Student: What surface does this minibinder cover on its target, an MPN domain-containing protein from Bacteroidota?

Target: MVDVRVILQTALVSNASAIILTHNHPSGNTHPSCQDDNLTKKIKAACEIMDIRLLDHIIITPYDSYYSYCDDGRL

Starting binder: SIYVIVIRRRRTRRGGNRLHGVVVMPPPGPEVEVEIEIEDDEEEVRVVPDPDVNPRVLKKALRRIMRRALRELQ

Backbone model:
């Protein structure tokens, strides 16, 4: 569902030095899915090739908590 | 939905670093605008509301990420 090419195109057109991926889970579940993990791996690898830093991938909910791949040591 | 926040680094005239972030959504989703400006001891984080996103939590997360990024530039 998420197009990696569009994400990377956006970063390049904007002359990004870095990006942050933000993903919302309306359910309130902060645990990353397998699809989230796969996306993170692809984007991280692509960013390394293009000299763009992937600073983090976070999962936001309507509640008071969020998940961070970097904080969890999985980035 | 996945949002991409694009970060640009700019060096200030006084030798510091400024990080500026803009939220970019891949089409055709609605645009959520977040402006983040962190410069040395000053920071300004502005989030345009989205009913599916808690803006206070997003600001907290982005502030933490951007401060870490600034430290690595030092």
């Amino acid at each position: 569902m998420v197009d990696v090419r569009v994400i990377l195109q956006t970063a390049l057109v904007s002359n990004a030095s870095a990006i942050i991926l933000t993903h919302n889970h309306p359910s309130g579940n902060t645990h990353p899915s397998c699809q989230d993990d796969n996306l993170t791996k692809k984007i991280k690898a692509a960013c390394e090739i293009m000299d763009i830093r992937l600073l983090d991938h976070i999962i936001i909910t309507p509640y008071d908590s969020y998940y961070s791949y970097c904080d969890d040591g999985r980035l | 939905s996945i949002y991409v926040i694009v970060i640009r680094r700019r060096r200030t005239r006084r030798g510091g670093n400024r990080l500026h972030g803009v939220v970019v959504m891949p089409p055709p989703g609605p645009e959520v605008e977040v402006e983040i400006e962190i410069e040395d001891d000053e920071e300004e984080v502005r989030v345009v509301p989205d009913p599916d996103v808690n803006p206070r939590v997003l600001k907290k997360a982005l502030r933490r990420i951007m401060r870490r990024a600034l430290r690595e530039l030092q």

Tutor: It covers an exposed strand and the surface on either side. The binder's first strand pairs with target S17 to T22, while its helix lies over target I20, L55, I60 and Y66, near the acidic D56, D64 and D71. All structures and effects here are computed, not measured.

Student: The first candidate is I2L/V6A/K60R. Binder I2 rests on target V2 and H23, binder V6 on S14 and A16, and K60 has no steady partner. Is predicted binding tighter or looser?

Tutor: About the same, so the starting design remains the working design. L2 adds target I7, A6 only grazes the surface, and R60 hydrogen-bonds to the target's D64 backbone. Small gains and losses may cancel.

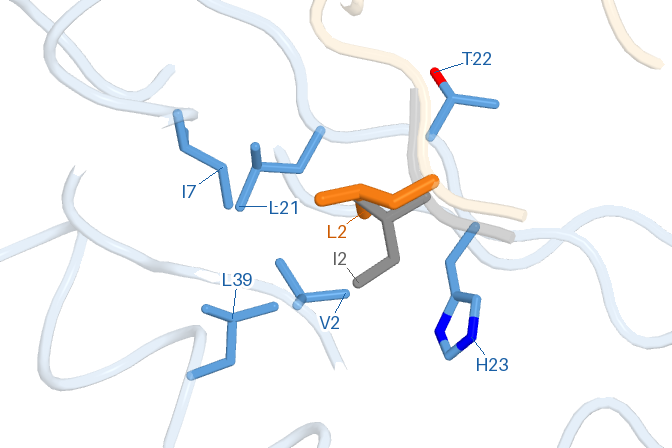
I2L near target V2, I7 and H23, with the old side chain gray, the new one orange and target residues blue. The close-ups each come from a single predicted structure, whose polar contacts are dashed; only those that persist from model to model count as bonds in the text.

Student: Is I2N/V57D/R64A predicted to be the better binder? Besides I2, it replaces V57, which lies against target D64 and Y66, and R64, which forms a salt bridge with target D71.

Tutor: No, far worse, with no reliable pose. Plausibly it hurts to make a packing residue polar, put an acid beside target D64 and remove a salt bridge all at once.

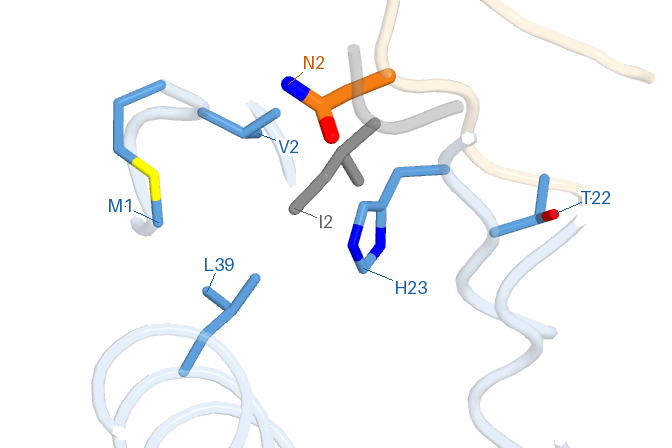
I2N near target V2 and H23.

Student: What does V24H/I65H/R68H do to affinity? V24 touches target T10, and I65 sits on I20, L55 and D56. R68 pairs with target D56 and D71, touches C70 and bonds to the L55 backbone.

Tutor: It lowers predicted affinity. H24 still meets T10, and H65 hydrogen-bonds to target D56 and S68 but leaves I20 and L55. H68 holds nothing steadily, probably because histidine is shorter than arginine and mostly uncharged.

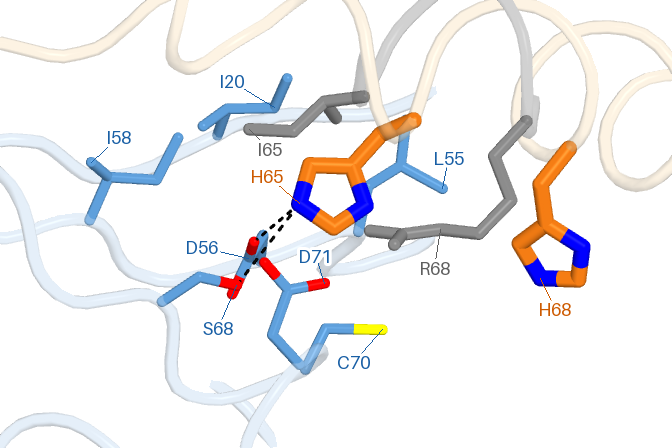
I65H and R68H near target I20, L55, D56 and D71.

Student: How would you classify P26S/A61L/L62I? P26 grazes target V6, A61 touches Y66, and L62 rests on I20.

Tutor: Predicted binding is decreased. L61 adds target I58, but S26 and I62 have no steady partners. Isoleucine branches closer to the backbone than leucine, which may explain the lost reach to I20.

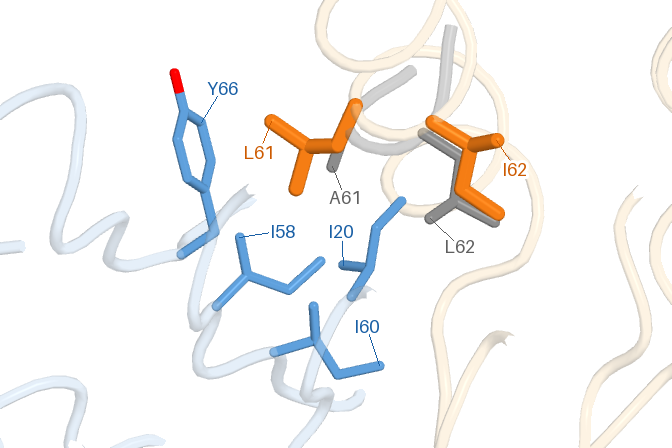
A61L and L62I near target I20, I58 and Y66.

Student: Does I2M/I7V/K60R improve binding? I2 touches target V2 and H23, and K60 is unpaired. Binder I7 makes backbone bonds with target S17 and A18 and lies on A18 and I20.

Tutor: Yes, in the predictions, and this becomes the working design. M2 additionally reaches target L21, V7 keeps the isoleucine's contacts, and R60 bonds to the D64 backbone. Flexible methionine may fit its site better, though no change is isolated.

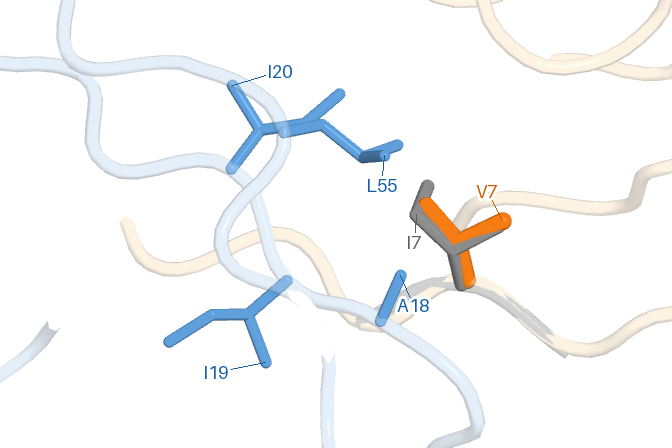
I7V near target A18 and I20.

Student: With M2V/V6H/I65L, is binding tighter or looser? M2 touches target V2, L21 and H23, binder V6 touches S14 and A16, and I65 covers I20, L55, D56 and I58.

Tutor: Far looser by prediction, and no dependable pose emerges. Valine may be too short at binder position 2, or histidine too bulky at 6.

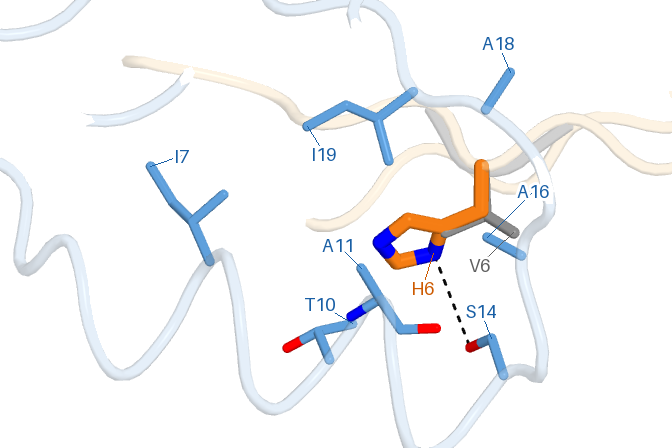
V6H near target S14 and A16.

Student: Is Y3L/I5L/R68Y predicted to bind better? Y3 lies on target T22 and pairs with its backbone, I5 pairs with the I20 backbone, and R68 bridges D56 and D71.

Tutor: No, much worse, and the model cannot place it confidently. Tyrosine cannot replace arginine's charge, and the leucines may favor the strand less.

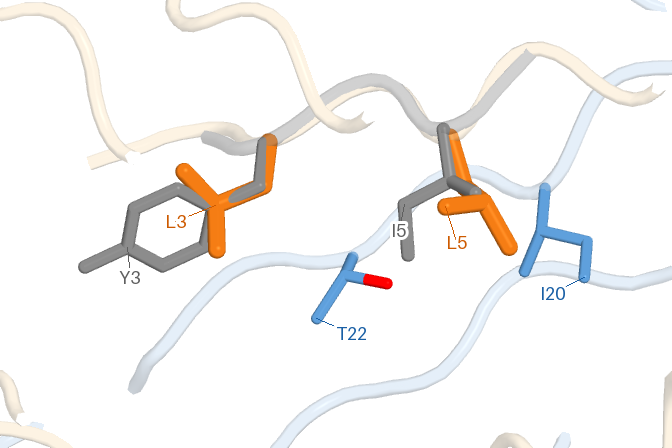
I5L and Y3L near target I20 and T22.

Student: What does V7E/V24R/R68N do to affinity? V7 sits on target A18 and I20, V24 on T10, and R68 between the two aspartates.

Tutor: Predicted affinity falls sharply. E7 keeps the strand pairing and adds hydrogen bonding to target S17, but leaves I20. R24 still touches T10, while N68 has no steady partner. The new bonding apparently cannot repay the lost packing and salt bridges.

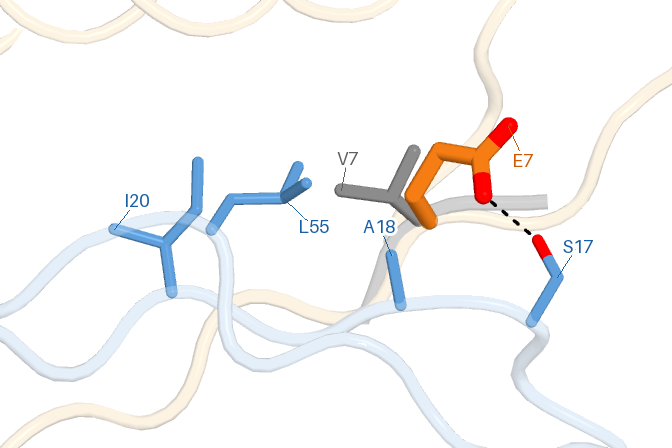
V7E near target S17, A18 and I20.

Student: How would you classify Y3E/R60S/R68Q? Y3 rests on target T22, R60 bonds to the D64 backbone, and R68 pairs with D56 and D71.

Tutor: Computed binding is decreased. E3 retains the backbone pairing but not the packing on T22, and S60 and Q68 make no lasting contact. Trading two arginines for neutral residues and adding an acid probably suits this acidic target surface poorly.

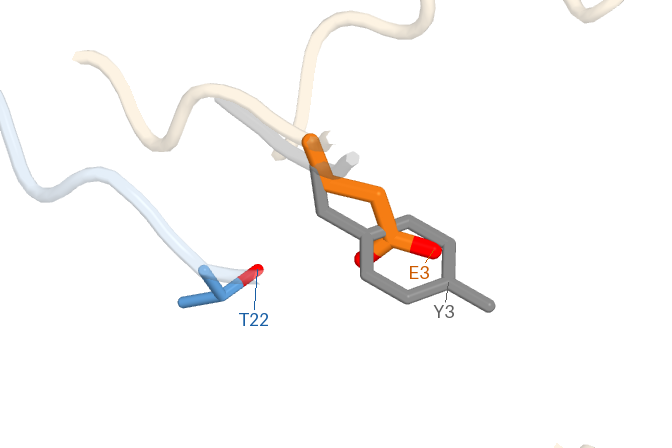
Y3E near target T22.

Student: Does Y3F/R9L/R64W improve binding? Y3 lies on target T22, R9 only brushes S17, and R64 pairs with D71.

Tutor: No, predicted binding is far worse, with no trustworthy pose. Losing the D71 salt bridge is a plausible cause, but the missing tyrosine hydroxyl or the new leucine could also matter.

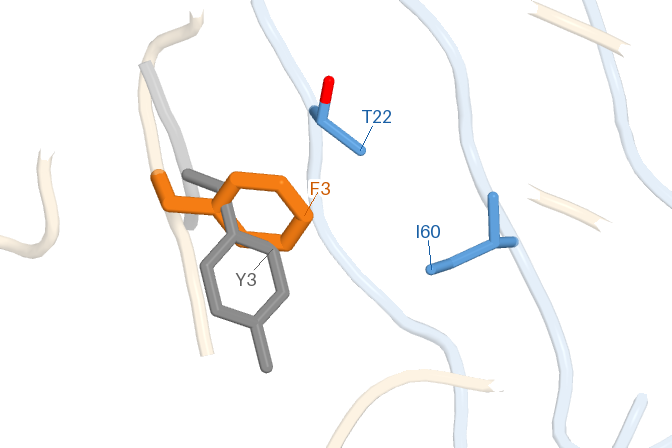
Y3F near target T22 and I60.

Student: Does V4I/R8G/R56K bind more tightly or more loosely? V4 touches target I7, R8 skims S14 to S17, and R56 forms a salt bridge with D64.

Tutor: More loosely, as modelled. I4 adds target T10 and I19, but G8 and K56 have no steady contacts. Glycine may loosen the strand, and lysine, despite its charge, does not keep the salt bridge.

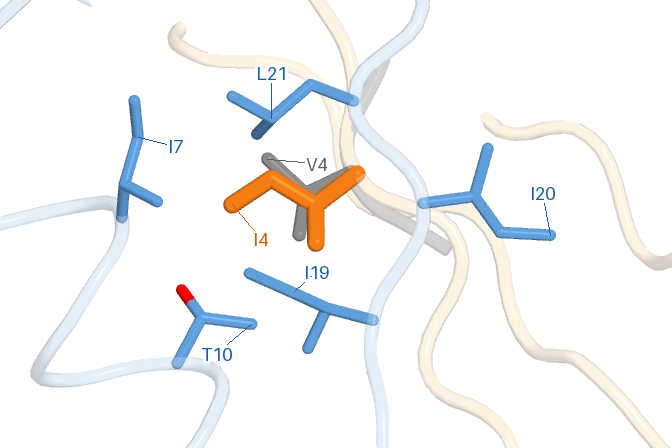
V4I near target I7, T10 and I19.

Student: Is M2R/L58V/A61R predicted to be better? M2 nestles against target V2, L21 and H23, L58 against I60, and A61 against Y66.

Tutor: No, far worse, and its placement is uncertain. The arginines bring bulky charges into largely nonpolar sites, and valine may fall short of I60.

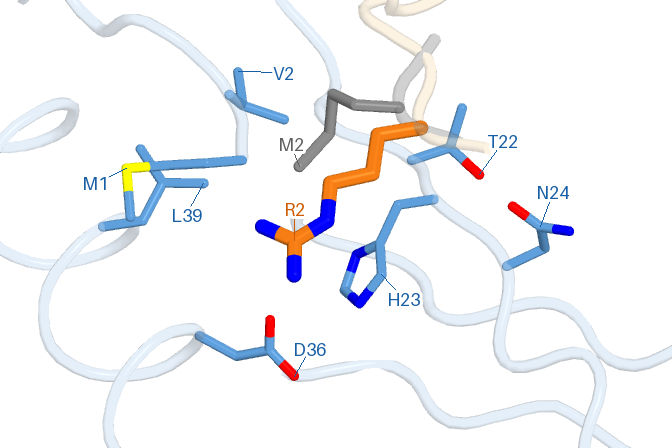
M2R near target V2 and H23.

Student: What does R9K/L62R/E72H do to affinity? R9 brushes target S17, L62 rests on I20, and E72 pairs with R53.

Tutor: It greatly lowers predicted affinity, leaving no reliable pose. A charge beside hydrophobic I20 and the loss of R53's acidic partner are both likely costs.

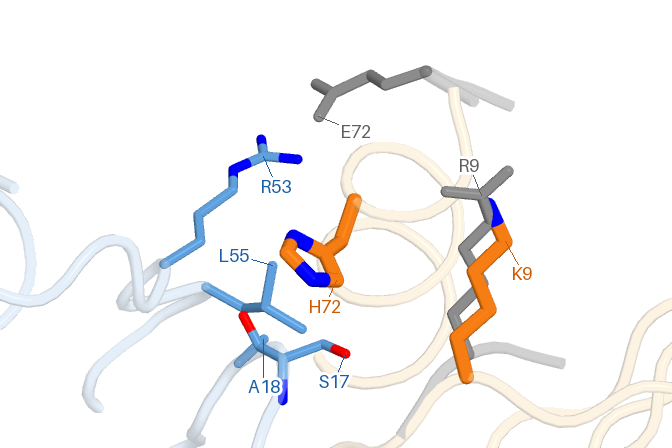
E72H and R9K, overlaid on the working design's pose, near target R53 and S17.

Student: How would you classify V7T/P51Y/V53I? V7 lies on target A18 and I20, P51 grazes P62, and V53 touches N24 and I60.

Tutor: Decreased, in the prediction. T7 keeps the strand pairing and bonds to the A18 backbone, but loses valine's packing. Y51 finds no steady partner, and I53 keeps only I60. As with glutamate, a polar group at binder position 7 seems a poor exchange for nonpolar contact.

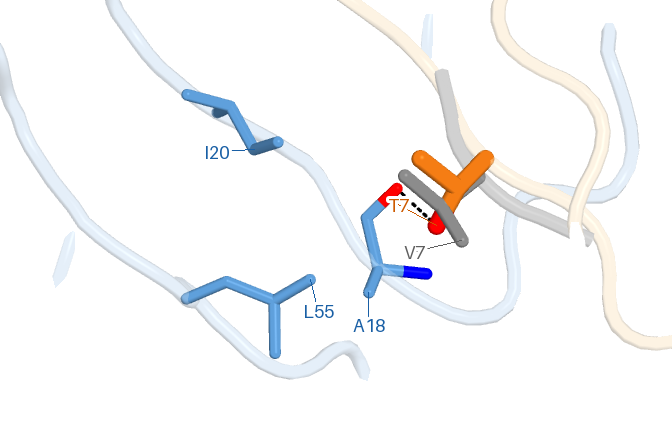
V7T near target A18 and I20.

Student: Does V23K/P55A/I65T improve binding? Neither V23 nor P55 steadily touches the target, while I65 covers target I20, L55, D56 and I58.

Tutor: Yes, predicted binding improves, and this is the new working design. T65 stays on I20 and L55 and hydrogen-bonds to D56. Its methyl and hydroxyl seem to suit this border between nonpolar and acidic surface, whereas histidine bonded to D56 but gave up I20 and L55. K23 and A55 make no steady contact, yet could help indirectly, for instance through the binder's fold.

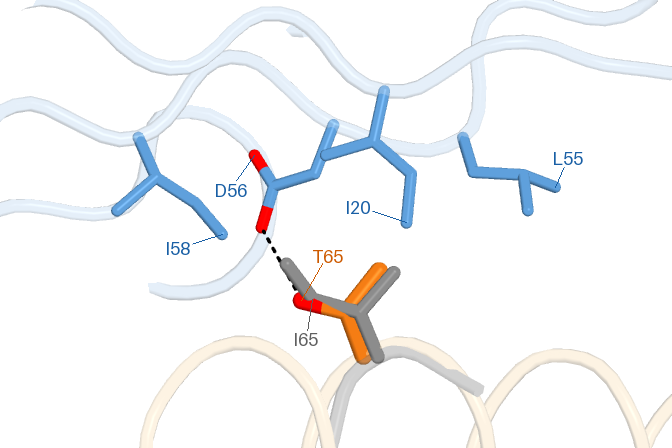
I65T near target I20, L55 and D56.

Student: With R9Q/R60E/R68N, is binding tighter or looser? R9 brushes target S17, R60 bonds to the D64 backbone, and R68 bridges D56 and D71.

Tutor: It is predicted to be far looser. Q9 still brushes S17, but E60 and N68 hold nothing steadily. The salt bridges at binder position 68 are gone, and E60 may be repelled by target D64.

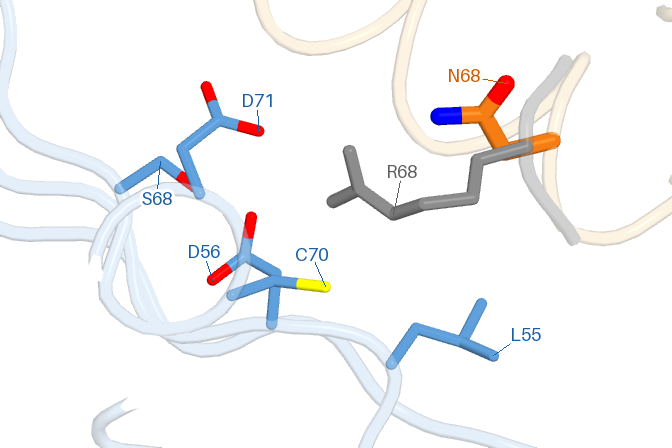
R68N near target D56 and D71.

Student: Which design is best overall?

Tutor: The one carrying I2M/I7V/K60R and V23K/P55A/I65T. It is predicted to bind far better than the start, with a confidently modelled interface.

Final binder: SMYVIVVRRRRTRRGGNRLHGVKVMPPPGPEVEVEIEIEDDEEEVRVVPDPDVNARVLKRALRRTMRRALRELQ

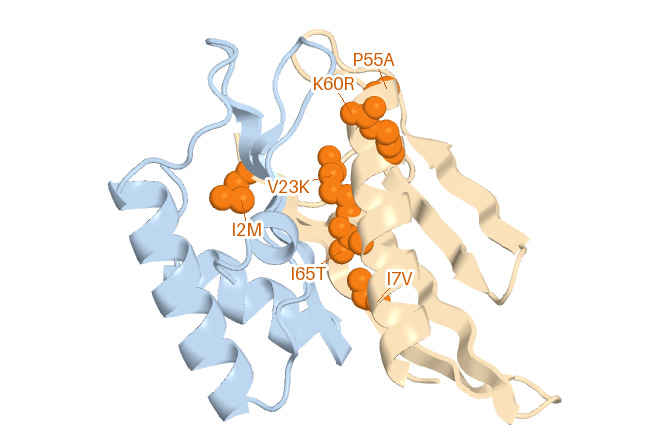
The final complex, with the target pale blue, the binder pale orange and side chains that differ from the start as orange spheres.

Student: What does this target want from a binder?

Tutor: The predictions favor a strand whose positions 1, 3, 5 and 7 pair with the target's backbone between S17 and N24. They favor nonpolar side chains along it, notably methionine at 2 and valine at 7, with tyrosine kept at 3. In the binder's helix, they favor V57, L58, A61 and L62 over target I20, I58, I60 and Y66, and threonine at 65 beside target D56.

Around that core, they favor binder arginines at 56, 60, 64 and 68 facing target D56, D64 and D71, and binder E72 facing target R53. Every candidate that replaces R68 fares worse. Because changes always come in groups, each preference is an inference, but the predictions argue against polar residues at binder positions 2 and 7, charges in the nonpolar core, and acids facing the target's aspartates.